Editing a nanobody against an IclR family regulator

A single tryptophan, set on a strand among helices and loops, is the most distinctive residue of this site on an IclR family transcriptional regulator from Pseudomonadota. Every structure and binding outcome here is a computed prediction, and none comes from an experiment.

Target: MDEKKSAVLGTQSASKILRLLKIVAAHHAQGIRLKELIEASRIDKSTAHRLLACLLEEGFVERVGESKVYRLGIEPLQWGFSSAGMDALSERFRPMLMRLARISNDAVFLMVRSGDHVVCLSRVEGDHTTRAYVVEVGMRRLLGASAAGIAIMAQLPESEVDAMLQRHEAEYARQRVTIAELRGQVSRARSAGYSETRNVRIDADGVGCAFALTENYWAGISIAVAKHRSTPERLKELATLLLKEVAQVQAA

Starting nanobody: QVQLQESGGGLVQAGGSLRLSCAASGSLSNVLRIGWYRQAPGKQRELVAVIIGGNTIYADSVKGRFTISRDNAKNTVYLQMDSLRPEDTAVYYCNAIILEPDVQNYWGQGTQVTVSS

Here is the predicted structure of the unmutated complex.
């Protein structure tokens, strides 16, 4: 097969990455095996591995478990959410998010798991939302760095959680949180059915609950509460609201 | 694999009581959420009562009248329904979400509760 170079010098890798991404997108529903992906792309094996590693790192492609099957990651799905796809998911959950924000008067977040991170898909502010709540749509956080992420980990096997935490030990240490503390938070969330985050260095505490957004995606809802309003009674009240909303999502 | 079997439904007059039971055929040791939902004809299935962790959650329409409880030794969940109203008429479903090692969602076949005026 004669492969034409790009008209712009130095864009060969960009063209190849985009070709890989398009093939993965076309096979998203079933996923595509590494062997078939390389064959369809007509890119040499070593180059395809490097470019695929880049797509994986950037969240454009994800691997299904430990298999060699690949599909779109959260990043291109997030783009769809900012257009027609985002409208569909936002419409499905927006009434719940708005209800929670109205009742709590605090900021409410819909977060979706992407690998070892969560990505904010939707945010609804209450009357008491403060600038200390700096999470924006599209922002990524390590699972252990958010109430939603901890709630999601509480739904996963312990060995998977341990591996995720270990992979990012240095980054958690920079945030002044130990793996032991994170394991404790996950364990308590598993027992309680919701997560609670309290950080003396930040002006907000949080509660979170997790649910399966689709067959392939874990999601979490979290409420961020300004520190000065964050009594144990208030957090329990908010957790009860979240538990009820998540239980109603389960009814569907 | 777990199977859930509801029992205790039936016909009861308004103001009466029923106790529903949900027996699990397998271990509930890794249960994340377990409880009761109901579906009236032409309506969406809705929450009645669930146990999540150490918390009990009730729908507003049944709070104060229904009590959910669990007997771990018998792998059974109960729903005590008091002060029944005609609007409580529905098929009642047992639901369990269990970590094995992935999350598994189990539903029973349902038991009919009919409350006559």
């Amino acid at each position: 097969m004669d492969e034409k170079k790009s008209a712009v010098l130095g864009t060969q890798s960009a063209s190849k990455i985009l070709r890989l991404l398009k093939i993965v997108a076309a096979h998203h529903a079933q996923g595509i095996r590494l062997k078939e992906l390389i064959e369809a792309s007509r890119i040499d094996k070593s180059t395809a591995h490097r470019l695929l590693a880049c797509l994986l790192e950037e969240g454009f492609v994800e691997r299904v478990g430990e298999s060699k099957v690949y599909r779109l990651g959260i990043e291109p799905l997030q783009w769809g959410f900012s257009s027609a796809g985002m409208d569909a998911l936002s419409e499905r959950f927006r009434p719940m998010l708005m209800r929670l924000a109205r009742i709590s008067n605090d900021a409410v977040f819909l977060m979706v798991r992407s690998g070892d991170h969560v990505v904010c898909l939707s945010r609804v502010e209450g009357d008491h939302t403060t600038r200390a709540y700096v999470v924006e749509v599209g922002m990524r956080r390590l699972l252990g760095a958010s109430a939603a992420g901890i709630a999601i980990m509480a739904q996963l096997p312990e060995s998977e959680v341990d591996a995720m935490l270990q992979r990012h030990e240095a980054e958690y240490a920079r945030q002044r949180v130990t793996i032991a503390e994170l394991r404790g938070q996950v364990s308590r969330a598993r027992s309680a059915g919701y997560s609670e985050t309290r950080n003396v260095r930040i002006d907000a505490d949080g509660v979170g609950c997790a649910f399966a957004l689709t067959e392939n995606y874990w999601a979490g809802i979290s409420i961020a509460v300004a520190k000065h309003r964050s009594t144990p009674e208030r957090l329990k009240e908010l957790a009860t609201l979240l538990l009820k909303e998540v239980a109603q999502v389960q009814a569907a | 694999q777990v199977q859930l079997q509801e029992s205790g439904g039936g016909l009861v007059q308004a103001g009466g009581s029923l106790r529903l039971s949900c027996a699990a055929s397998g271990s509930l040791s890794n249960v994340l959420r377990i409880g009761w939902y109901r579906q009236a004809p032409g309506k969406q299935r809705e929450l009645v009562a669930v146990i999540i962790g150490g918390n009990t959650i009730y729908a507003d329409s049944v709070k104060g009248r229904f009590t959910i409880s669990r007997d771990n030794a018998k792998n059974t969940v109960y729903l005590q329904m008091d002060s029944l109203r005609p609007e409580d008429t529905a098929v009642y479903y047992c639901n369990a979400i269990i970590l094995e090692p992935d999350v598994q969602n189990y539903w029973g076949q349902g038991t009919q509760v009919t409350v006559s005026s």

Numbering is sequential along each chain, with no antibody scheme. The nanobody's CDR3 lies by that tryptophan, target W218, and by target Q155. Its CDR2 covers target L243, while its framework meets the helix bearing target K244 to A251. Each step edits the running best and is compared with it.

Q: Nanobody R33, in CDR1, hydrogen-bonds to the backbone of target A210. What does R33->W do?

A: Predicted binding is essentially unchanged, and the edit is dropped. The tryptophan rests against target V246, A247 and Q250, but hydrogen bonds from nanobody Y37 to target Q250 and nanobody G54 to target S191 disappear. New packing may simply offset lost polar contacts.

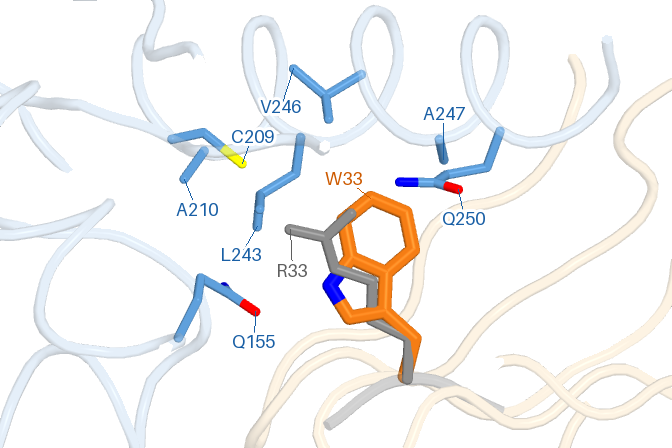
R33->W near target A210, V246, A247 and Q250, with the old side chain gray, the new one orange and target residues blue. Here and below, any dashes link polar atoms that lie close in one sampled model; the text goes by what most predictions agree on, which may be fewer bonds.

Q: Nanobody P101, in CDR3, only grazes target P157. How does P101->E fare?

A: The prediction stays level, so proline remains. Glutamate makes the same faint contact, suggesting that this position contributes little, although nanobody R33 and Y37 lose some contacts.

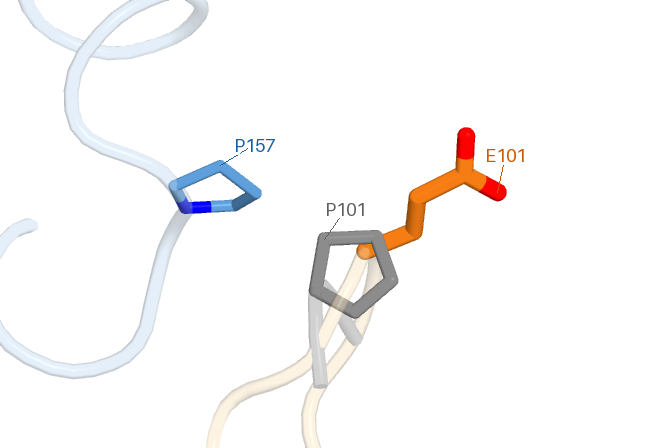
P101->E beside target P157.

Q: Nanobody L32 in CDR1 lies against target Q155, while I97 and L99 in CDR3 touch target Q250 and L156, respectively. What comes of L32->T/I97->L/L99->N?

A: A predicted gain makes this the running best. T32 hydrogen-bonds to target Q155, L97 meets target W218, and N99 contacts target Q155 and bonds to the L156 backbone. Small polar side chains plausibly suit this glutamine and its neighboring backbone, but no single edit can take the credit.

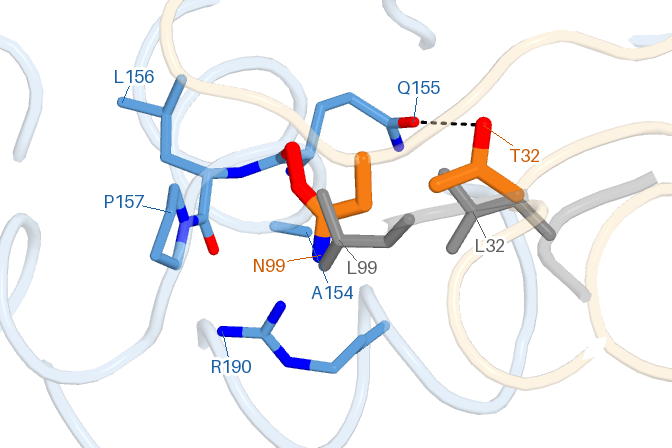
L99->N and L32->T around target Q155, L156 and P157.

Q: Nanobody D102, in CDR3, has no lasting contact with the target. What happens with D102->K?

A: This brings a predicted gain and is carried forward. The lysine only brushes target N216 and W218, too little to explain the result. Reversing the charge may help.

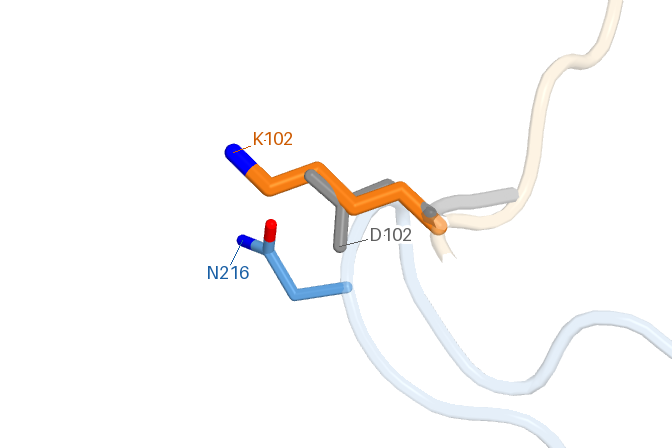
D102->K near target N216.

Q: Nanobody R33 still bonds to the backbone of target A210. What about R33->Q?

A: The result is a predicted gain, and Q33 joins the running best. It sits lightly by target A247 and Q250, while nanobody T32 loses its hold on target Q155. The contacts do not explain the gain. Since tryptophan brought none, a smaller neutral residue may be easier to accommodate here.

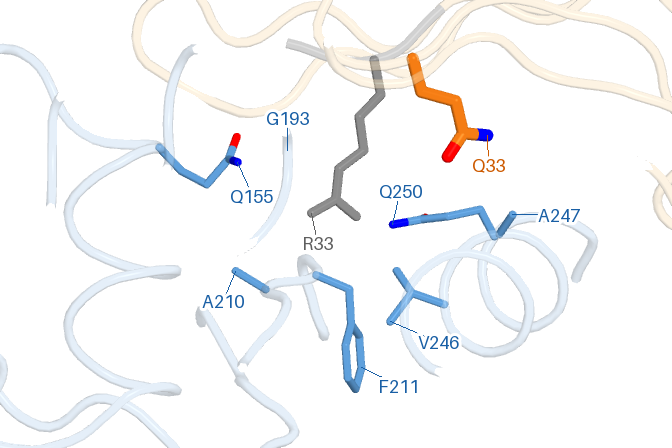
R33->Q near target A210, A247 and Q250.

Q: Nanobody N99 now hydrogen-bonds to the backbone of target Q155. Where does N99->D lead?

A: It leads to a predicted loss, so asparagine stays. Aspartate forms a salt bridge with target R190, but the backbone bond goes, as does contact between nanobody V103 and target A212. Aspartate's side chain cannot donate a hydrogen bond, and the ion pair may pull the loop from a better position.

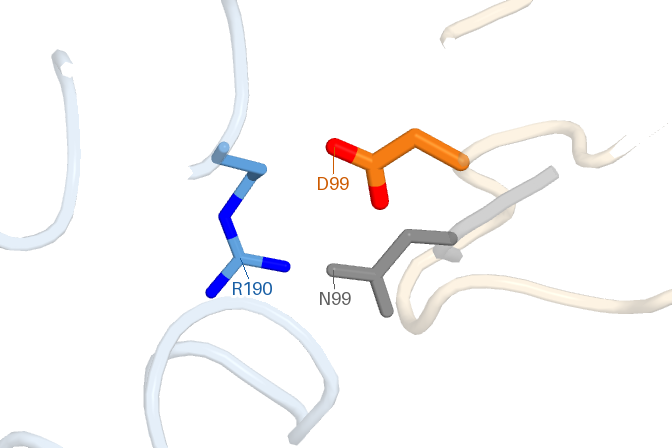
N99->D by target R190, with the old binder laid onto the new pose.

Q: In CDR2, nanobody N55 bonds to the target A192 backbone and touches L243. Nanobody I57 rests on target L243 and K244, and nanobody Y58 skims that lysine. What follows N55->I/I57->M/Y58->I?

A: A large predicted loss rules out the set. The nanobody can no longer be placed with confidence, so its new contacts are unknown. Losing the polar side chain at 55 may matter, but the edits cannot be separated.

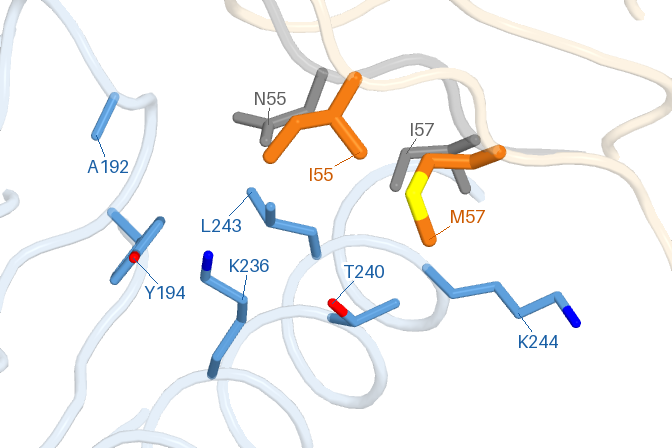
I57->M and N55->I with target A192, L243 and K244.

Q: Nanobody N105, in CDR3, is in marginal contact with target Q250. What does N105->G do?

A: There is no real predicted change, and N105 stays. Glycine makes no stable contact. Nanobody P101 and K102 settle against target P157 and nanobody V103 bonds to the target Q155 backbone, while nanobody N99 loses its bond there. The loop seems to trade comparable contacts.

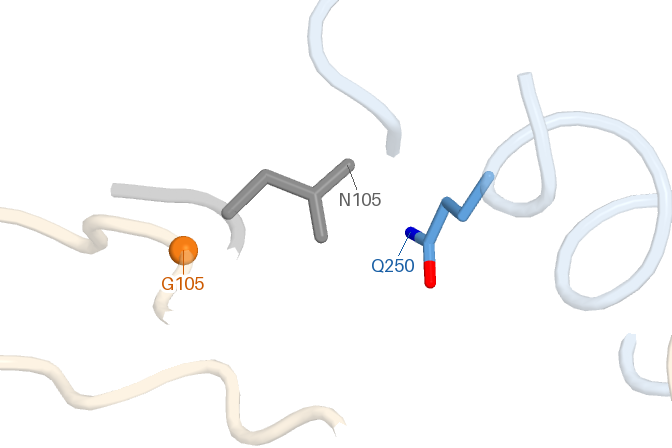
N105->G beside target Q250.

Q: Nanobody N55 bonds to the target A192 backbone, N99 to the target Q155 backbone, and K102, as now modelled, to target N216. How does N55->E/N99->D/K102->E fare?

A: The predicted loss is large, and the edits are discarded. The nanobody adopts a different pose, with E55 paired to target K244, D99 paired to target K236 and E102 making no lasting contact. These salt bridges apparently cannot replace the earlier fit, though blame cannot be assigned to one edit.

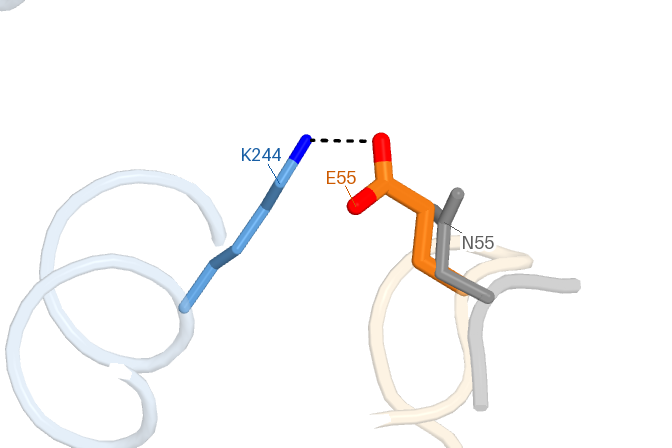
N55->E by target K244, with the old binder laid onto the new pose.

Q: Nanobody G53, in CDR2, hovers by target S191, A192 and G193. Nanobody I57 covers target L243 and K244, and nanobody N105 grazes target Q250. What comes of G53->A/I57->G/N105->T?

A: The set is rejected with a large predicted loss. A53 only skims target R190 to G193, and G57 and T105 have no stable contacts. Removing the isoleucine's hydrophobic packing is a plausible cause, though it is not tested alone.

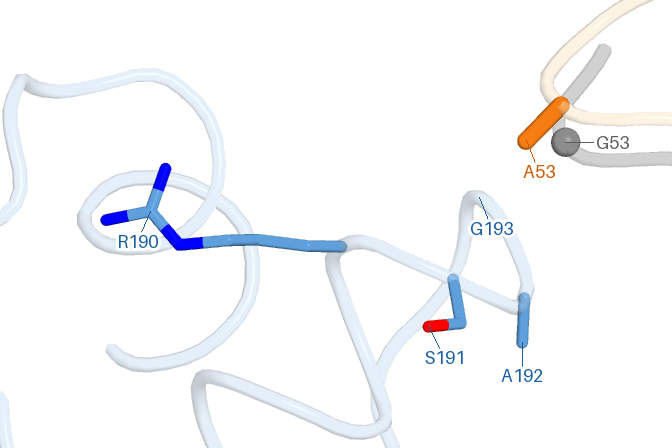
G53->A beside target R190, S191, A192 and G193.

Q: Nanobody I52, in CDR2, sits against target L243. What happens with I52->Y?

A: It gives a predicted loss, and isoleucine is kept. Tyrosine reaches target G193, C209 and L243 and bonds to the A210 backbone. Despite these extra contacts, the ring probably fits less comfortably than the compact isoleucine.

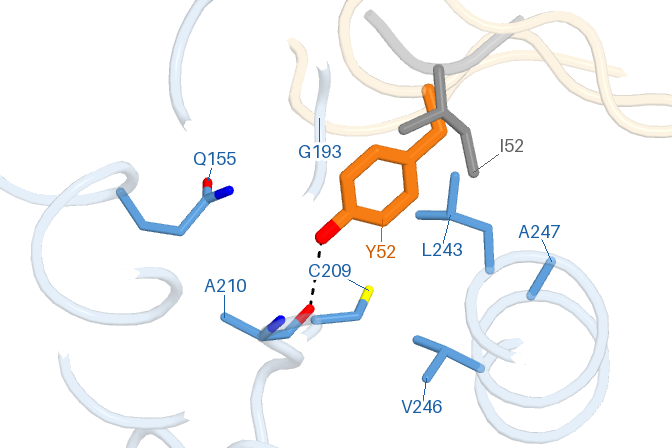
I52->Y among target G193, C209, A210 and L243.

Q: Nanobody N55 touches target L243 and bonds to the A192 backbone. What does N55->W do by itself?

A: A large predicted loss leaves N55 in place. Tryptophan keeps the backbone bond and lies against target Y194, K236 and L243, so the contacts alone do not explain the result. Asparagine's small size and polarity may both matter.

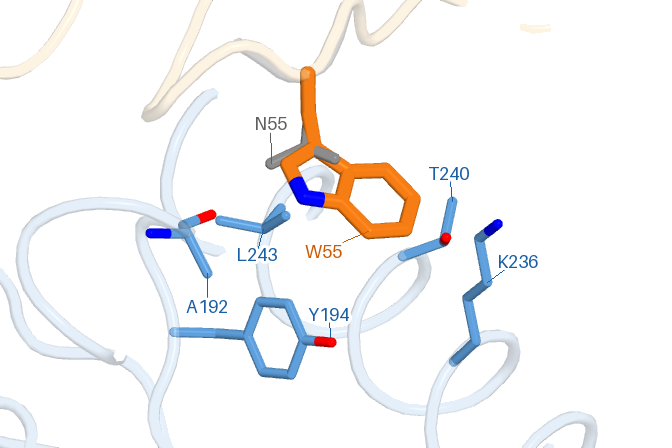
N55->W near target A192, Y194, K236 and L243.

Q: Nanobody I57 spans target L243 and K244. What about I57->Y?

A: This is a predicted loss and is not kept. Tyrosine retains target L243 but stops leaning on K244. Although contacts form elsewhere, nanobody N55 also loses target L243, suggesting that the ring disturbs how CDR2 sits on the helix.

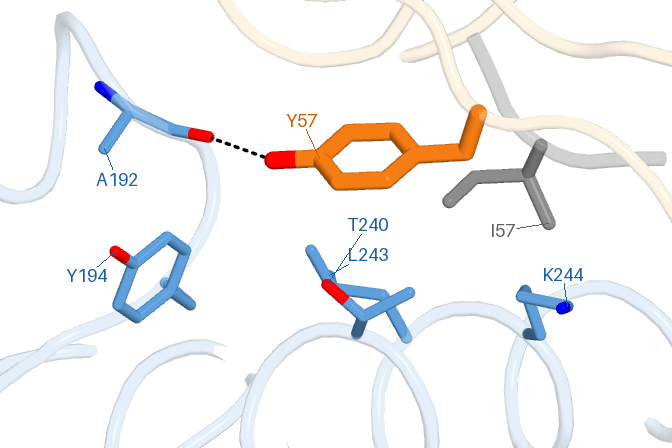
I57->Y beside target L243 and K244.

Q: Nanobody E100, in CDR3, makes no consistent target contact. Where does E100->R lead?

A: With a predicted gain, it becomes the running best. Arginine bonds to the target A154 backbone and lies along Q155, L156 and R190, while nanobody N105 gains a bond to target Q250. Its reach and hydrogen-bond donors seem to outweigh the nearby positive charge of target R190.

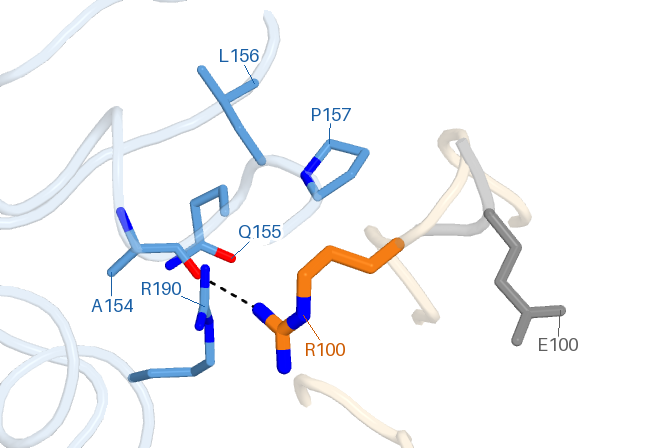
E100->R among target A154, Q155, L156 and R190.

Q: Nanobody I52 touches target L243, nanobody G53 skims target S191 to G193, and nanobody N105 now bonds to target Q250. What follows I52->V/G53->N/N105->S?

A: A predicted loss follows, and the running best stands. V52 still meets target L243, and N53 touches target G193 and bonds to the R190 backbone. However, S105 lets go of target Q250, and nanobody N55 loses a bond to target K236. These losses may outweigh the new bond, with no one edit isolated.

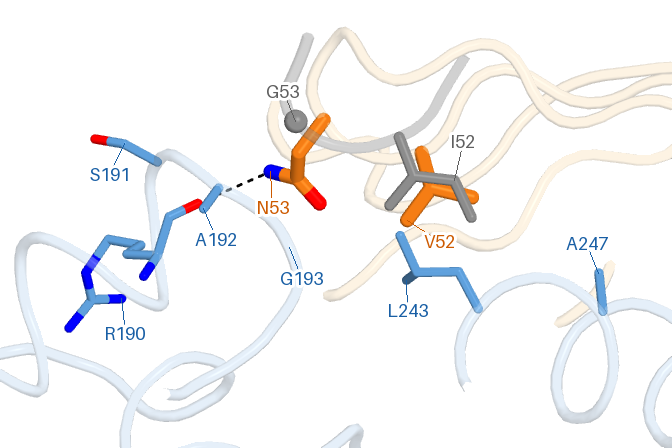
G53->N and I52->V near target R190, G193 and L243.

Q: Nanobody Y58 has only a faint contact with target K244. How does Y58->D fare?

A: Predicted binding holds steady, and Y58 stays. Aspartate is just as loosely engaged and forms no salt bridge with the lysine, so this side chain is probably peripheral.

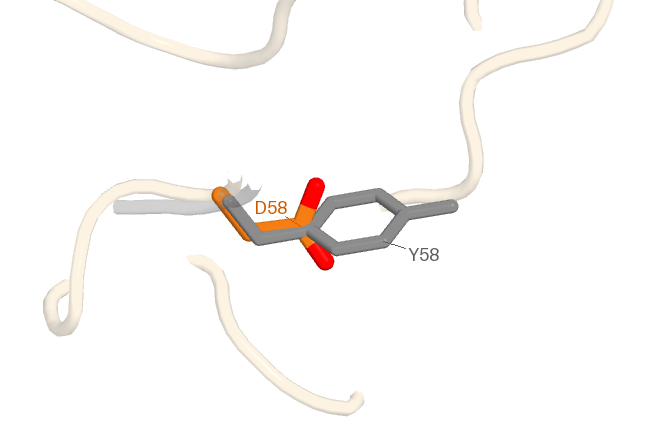
Y58->D, with no target residue close enough to be drawn.

The overall best carries L32->T/R33->Q/I97->L/L99->N/E100->R/D102->K. It shows a large predicted gain over the start, with a confidently modelled interface.

Final nanobody: QVQLQESGGGLVQAGGSLRLSCAASGSLSNVTQIGWYRQAPGKQRELVAVIIGGNTIYADSVKGRFTISRDNAKNTVYLQMDSLRPEDTAVYYCNALINRPKVQNYWGQGTQVTVSS

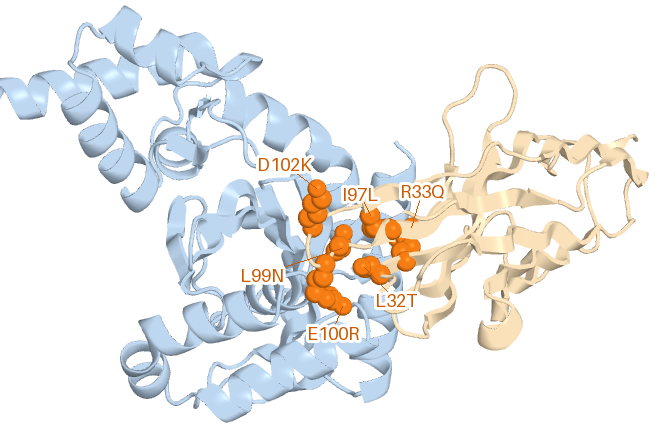
The whole final complex, with the target pale blue, the nanobody pale orange and side chains that differ from the start as orange spheres.

The predictions favor keeping CDR2 as it begins: nanobody I52 and I57 as branched hydrophobic residues on target L243, and N55 as a small polar partner for target A192 and K236. Framework Y37, R45 and L47 hold target A247 to A251, and framework D60 pairs with target K244, though no step edits these.

In CDR3, the predictions favor hydrogen-bond donors near target A154 and Q155, supplied by nanobody N99 and R100, along with lysine at 102. Nanobody V103 covers target W218, and glutamine is preferred at CDR1 position 33. Nanobody positions 58 and 101 tolerate an acid. The changes to avoid are aromatic rings at 52, 55 or 57 and aspartate at 99, each a predicted loss even when it brings new contacts.